Designing a minibinder against BolA

The surface covered by this binder was made up mainly of one helix, a neighbouring strand and the loop between them, on the cell division protein BolA from Acidithiobacillaceae. The binder, a 92-residue miniprotein, lay against it with its second and third helices. All structures and verdicts on binding here come from computed predictions of the interface, not from measurements.

Target sequence: MSKTLLEKALREALTPELLEVRDRTEAHAGHSGASEGGHYELTVVSRRFEGLSALDRHRLVYDVSARIPHIHALAIRAWTPDEHAQRAARRSTGRSRPVVL

Starting binder: MPEEISEEEFVKRAREIIELLRRAREDEEARSEAAYALYSLYKKTPGGDYFYIIFVFNLALQGESVREYAEYVRANFSERIVEVMEEIIALQ

The predicted pose of the binder on its target:
């Protein structure tokens, strides 16, 4: 419920090329003080972040998220498409699979 | 309209988050508690200057380096907030 609302709000505000919203609420038998969710890990890739500092991107994501009920914790990764592509390329280069030839 | 807490209260809550993050190295529940406390603190300071420290905490929560932000904090915040920043860096 809150996840869907958060996704919609982020898409409307940021038109991301990639959006991941992971629910990190953990439930353990007898210990799961984790109430009804609301702990999200976000990865937002958007051209709207071009020219913005990491600080400004976080402020923008927090401001959008603050309107959604039942959010209790956020962890935010906010990248431009170029930054995301560079991170993917570094992972491929640094973790490239063995060449069979 | 002013939704900002006092600096004294901000520092108090920030140090509670730092202690949770220190325990989070060996206690995943403490990490979750830190995330909850951080968002609660954000809700009290959404538009204020202290959001810079909220941003730094968000990076630290995710294991990202925060040392590069120390110079700005030293130049723009009180000694009490500079101490908070140094404590966050020391966690890393």
């Amino acid at each position: 419920m809150s996840k869907t609302l958060l996704e919609k709000a982020l898409r409307e505000a940021l038109t991301p090329e990639l959006l991941e919203v992971r629910d990190r609420t953990e439930a353990h038998a007898g210990h799961s003080g984790a109430s009804e969710g609301g702990h999200y890990e976000l990865t937002v890739v958007s051209r709207r972040f071009e020219g913005l500092s990491a600080l400004d991107r976080h402020r923008l994501v927090y401001d959008v998220s603050a309107r959604i009920p039942h959010i209790h914790a956020l962890a935010i990764r906010a990248w431009t498409p170029d930054e995301h592509a560079q991170r993917a390329a570094r992972r491929s280069t640094g973790r490239s699979r063995p060449v069979v030839l | 309209m002013p939704e900002e807490i006092s600096e004294e209260e901000f520092v108090k809550r920030a140090r509670e988050i730092i202690e949770l993050l220190r325990r989070a190295r060996e206690d995943e529940e403490a990490r979750s508690e830190a995330a909850y406390a951080l968002y609660s603190l954000y809700k009290k300071t959404p538009g204020g200057d202290y959001f810079y420290i909220i941003f730094v905490f968000n990076l630290a929560l995710q294991g990202e380096s925060v040392r590069e932000y120390a110079e700005y904090v030293r130049a723009n915040f009180s000694e009490r907030i500079v101490e908070v920043m140094e404590e966050i860096i020391a966690l890393q």

Each mutant was compared with its parent, meaning the best design up to that point. The first carried Tyr42→Phe, in binder helix 2. The tyrosine rested against target Tyr62 and Ala66, and hydrogen-bonded to Asp63 and the backbone of Tyr62. The mutation was predicted to be neutral and was not kept. Phenylalanine retained the packing without the hydrogen bonds, suggesting that the hydroxyl added little.

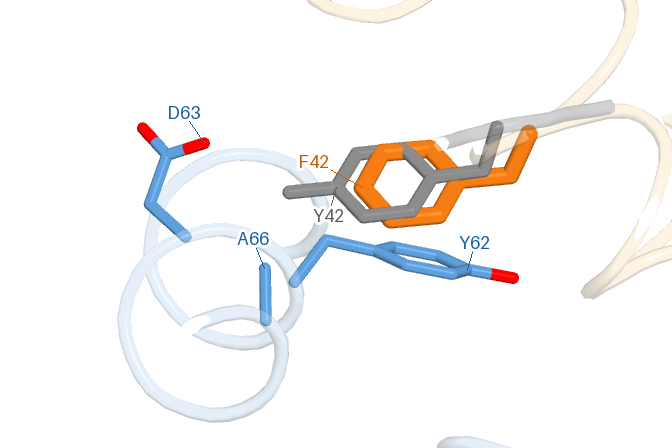
Tyr42→Phe, with the old side chain in gray, the new one in orange, and target Tyr62, Asp63 and Ala66 in blue. The close-ups each come from a single predicted structure, whose polar contacts are dashed; some don't hold up in repeat predictions, and the text doesn't count them.

Tyr39→Phe removed a hydroxyl one turn earlier, from a ring that touched target Tyr62 and the stretch from Ile71 to Leu74. Predicted binding was reduced. Phenylalanine touched the same residues, so the contacts do not explain the loss.

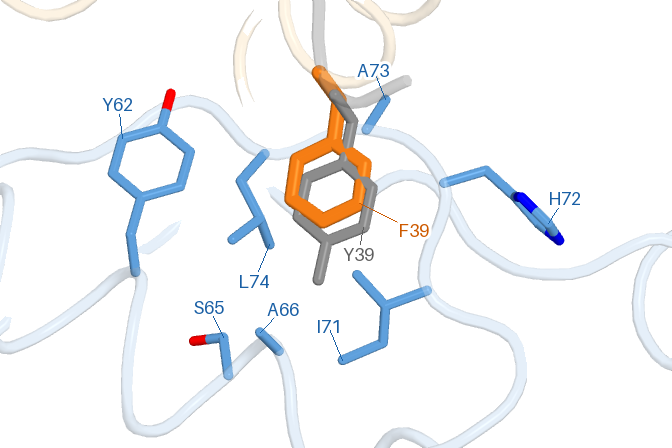
Tyr39→Phe beside target Tyr62 and Ile71 to Leu74.

In binder helix 3, Phe55→Tyr added a hydroxyl to a ring lying on Ala54, Leu55 and His58 of the target helix. The modelled interaction got much weaker. Tyrosine kept those neighbours, but binder Tyr36 lost contact with target His39 and Ala73. Making room for the hydroxyl may have shifted the binder.

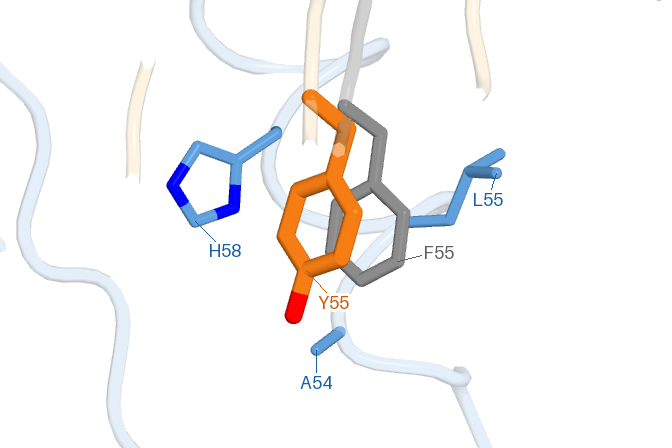
Phe55→Tyr with target Ala54, Leu55 and His58.

Tyr42→Met put a flexible chain in place of the tyrosine that met target Tyr62, Asp63 and Ala66. Predicted affinity decreased. Methionine reached only Tyr62. Since phenylalanine had given up the hydrogen bonds at no apparent cost, the likelier cause was the loss of the ring and its packing against Ala66.

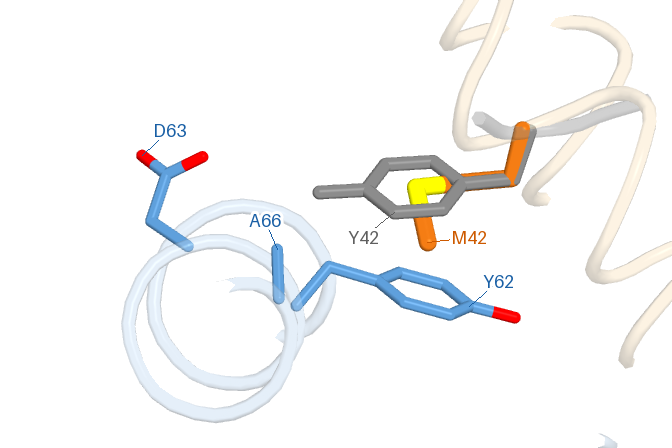
Tyr42→Met near target Tyr62, Asp63 and Ala66.

Phe51→Val changed a helix 3 residue that spanned target Leu55, His58, Arg59 and Tyr62. This was predicted to be strongly deleterious, and the binder could no longer be placed reliably on the target. Valine was probably too short to cover this stretch of helix.

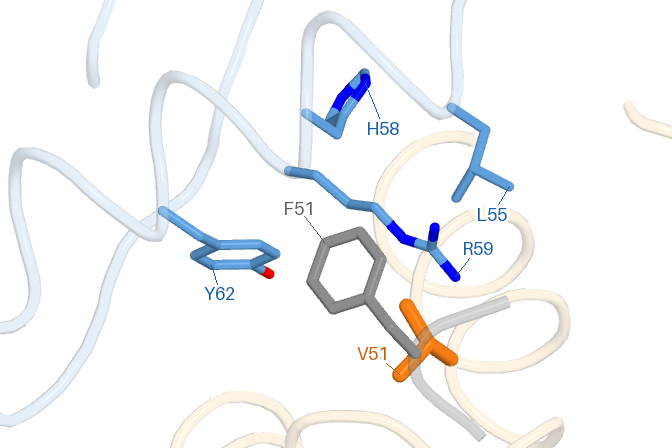
Phe51→Val with target Leu55, His58, Arg59 and Tyr62.

Glu28→Asp shortened a helix 2 side chain that only grazed target Arg24. Predicted binding was essentially unchanged, and the parent stayed. Aspartate brushed target His28 instead, and binder Tyr42 lost its hydrogen bond to target Asp63. A position so near the rim probably contributed little with either acid.

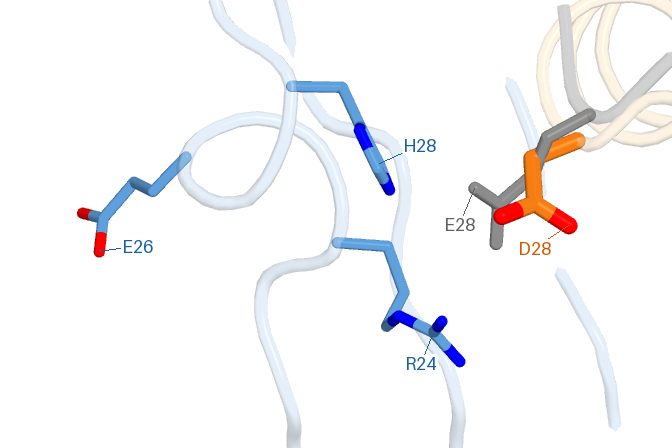
Glu28→Asp near target Arg24, Glu26 and His28.

Phe55→Asn swapped the ring on target Ala54, Leu55 and His58 for a small amide. Predicted affinity decreased sharply, and no dependable binding arrangement emerged. A short polar group was presumably a poor partner for the nonpolar alanine and leucine.

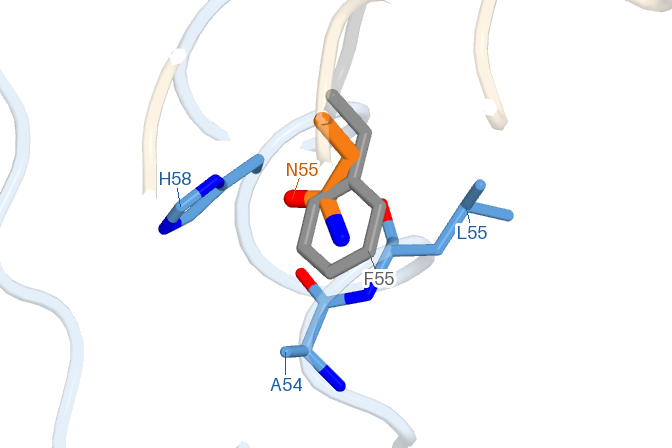
Phe55→Asn beside target Ala54, Leu55 and His58.

Tyr39→Ile put a branched aliphatic residue where the ring had bridged target Tyr62 and the Ile71 to Leu74 segment. The mutation was expected to reduce affinity greatly. The modelled complex was too uncertain to read contacts from, but hydrophobicity alone seemed unable to replace the reach and flat face of a ring.

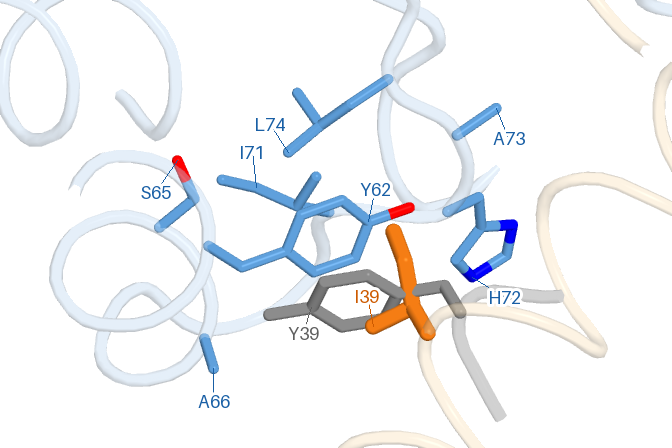
Tyr39→Ile with target Tyr62, Ala66 and Ile71 to Leu74.

Glu28→Pro returned to the glutamate in glancing contact with target Arg24. It was predicted to be neutral and was not adopted. Proline found no lasting partner on the target, and the bond from binder Tyr42 to target Asp63 again disappeared. Proline usually disrupts helices, but was probably tolerated because it sat near the start of this one.

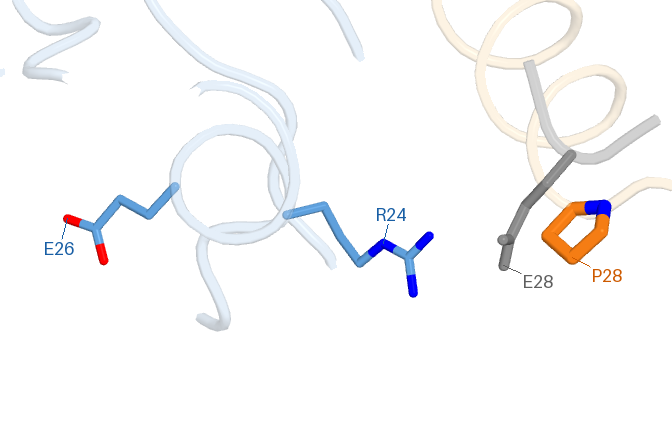
Glu28→Pro near target Arg24 and Glu26.

Asn58→Leu, in binder helix 3, replaced an amide that leaned on target His58 and hydrogen-bonded to Tyr62 and the backbone of Leu74 and Ile76. The modelled interaction stayed about as strong, so the parent was retained. Leucine packed against His58, Tyr62 and Ile76, while binder Tyr36 lost target His39 and Ala73, and binder Ile54 lost target Tyr62. New nonpolar contact may have roughly offset these losses and the missing hydrogen bonds.

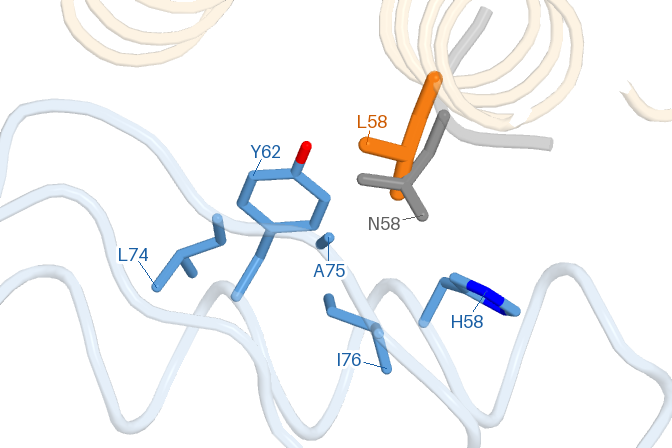
Asn58→Leu with target His58, Tyr62 and Leu74 to Ile76.

Tyr36→Glu placed an acid in helix 2, where a ring had touched target His39, His72 and Ala73. Predicted binding was improved, and this mutant became the parent. Glutamate still met both histidines, though not Ala73. Elsewhere, binder Ser32 gained a hydrogen bond to target His39, and binder Asn58 and Gln62 gained packing against target Ile76 and Arg77, respectively. A carboxylate may suit the polar histidines, and the slimmer side chain may have let both helices settle closer.

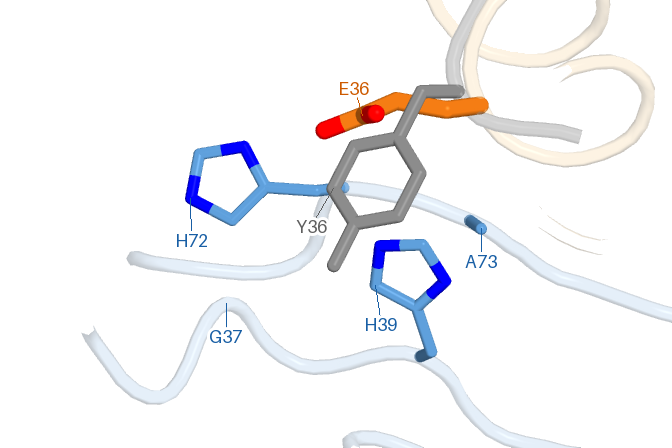
Tyr36→Glu beside target His39, His72 and Ala73.

On the Glu36 parent, Tyr39→Val replaced the ring contacting target Tyr62 and Ile71 to Leu74. Predicted affinity fell steeply. Valine held on to His72, Ala73 and Leu74 but missed Tyr62 and Ile71. Binder Ala35 gained contact with target Ala73, but Ile54 lost its packing against target Tyr62, and Tyr42 and Asn58 lost hydrogen bonds to the target helix. As with isoleucine, a short branched residue apparently could not bridge helix and loop.

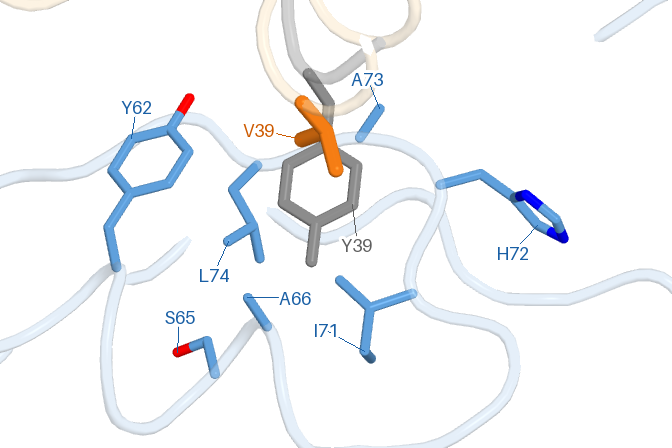
Tyr39→Val near target Tyr62 and Ile71 to Leu74.

Gln62→Val altered the end of binder helix 3, where glutamine lay against Ala75 and Arg77 of the target strand. The mutation was predicted to be beneficial and was carried forward with Glu36. Valine kept both contacts and its backbone hydrogen-bonded to Arg77, while binder Asn58 stopped packing against target His58. The compact side chain may have fitted the small alanine and allowed the main chain to approach.

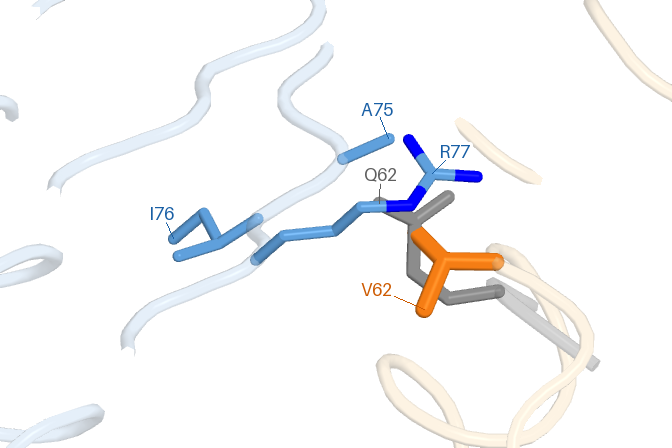
Gln62→Val with target Ala75, Ile76 and Arg77.

Tyr39→Phe was then made in the Tyr36→Glu/Gln62→Val parent, where the tyrosine still touched target Tyr62 and Ile71 to Leu74. Predicted binding was about unchanged, and tyrosine stayed. Phenylalanine kept all those contacts and added target Ala66. That extra packing might explain why a mutation that was costly in the starting design was tolerated in this background.

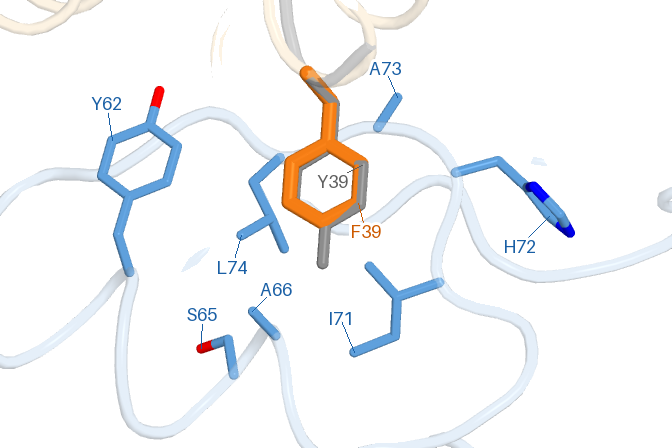
Tyr39→Phe beside target Tyr62, Ala66 and Ile71 to Leu74.

Phe55→Trp enlarged the ring sitting on target Ala54, Leu55 and His58. The modelled interaction became far weaker. Tryptophan touched the same residues, and binder Asn58 even regained target His58, so the contacts offer no clear cause. Together with tyrosine and asparagine, the result suggested a site closely matched to phenylalanine's size and lack of polar groups.

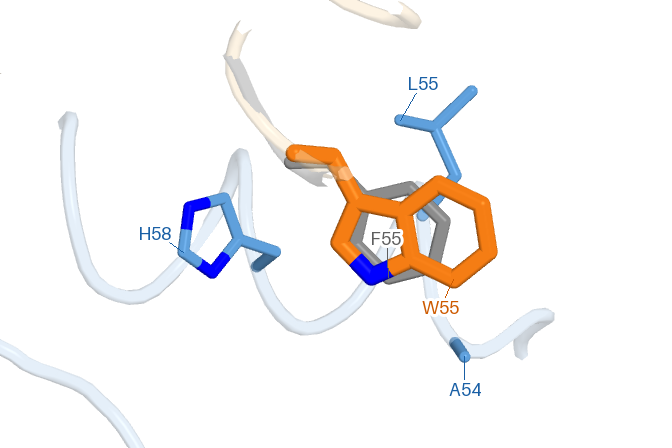
Phe55→Trp near target Ala54, Leu55 and His58.

Phe51→Leu put an aliphatic side chain in place of the ring covering target Leu55, His58, Arg59 and Tyr62. It was expected to reduce affinity. Leucine touched only Arg59. Binder Asn58 regained target His58, but binder Tyr42 lost target Asp63 and Ala66. Like valine, leucine probably lacked the breadth to cover this patch.

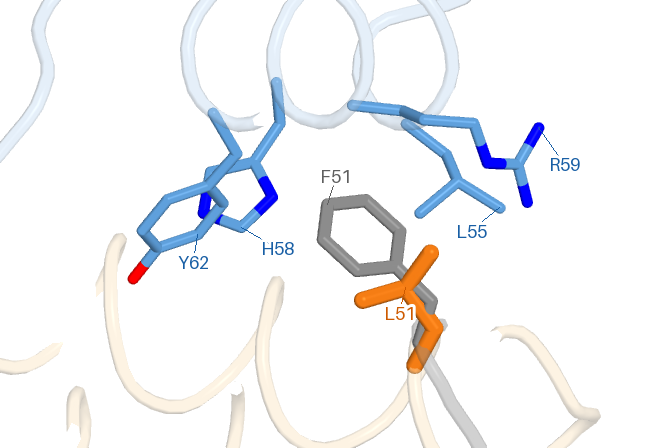
Phe51→Leu with target Leu55, His58, Arg59 and Tyr62.

The best design overall was Tyr36→Glu/Gln62→Val. Its predicted binding was greatly improved over the start, and its interface was modelled with confidence.

Final binder: MPEEISEEEFVKRAREIIELLRRAREDEEARSEAAEALYSLYKKTPGGDYFYIIFVFNLALVGESVREYAEYVRANFSERIVEVMEEIIALQ

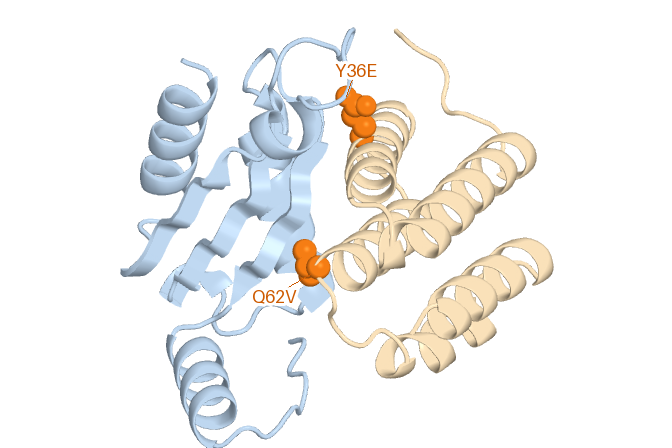
The whole final complex, with the target in pale blue, the binder in pale orange, and binder Glu36 and Val62 as orange spheres.

Against this target, the predictions favored an aromatic core at binder positions 39, 42, 51 and 55. Phenylalanine was preferred at 51 and 55, along the target helix from Ala54 to Tyr62. Position 39 needed a ring to link target Tyr62 with the Ile71 to Leu74 segment, with tyrosine the safer choice across backgrounds, while either tyrosine or phenylalanine served at 42.

Around that core, the predictions favored glutamate at binder position 36, facing target His39 and His72, and valine at 62, against target Ala75 and Arg77. Binder position 58 accepted either a hydrogen-bonding asparagine or a nonpolar leucine. Position 28 was tolerant in the starting design, though Glu28 formed a salt bridge with target Arg24 in the final one. The changes to avoid, by these predictions, were trading any core ring for a nonaromatic side chain, even a hydrophobic one, and adding bulk or polarity at binder position 55.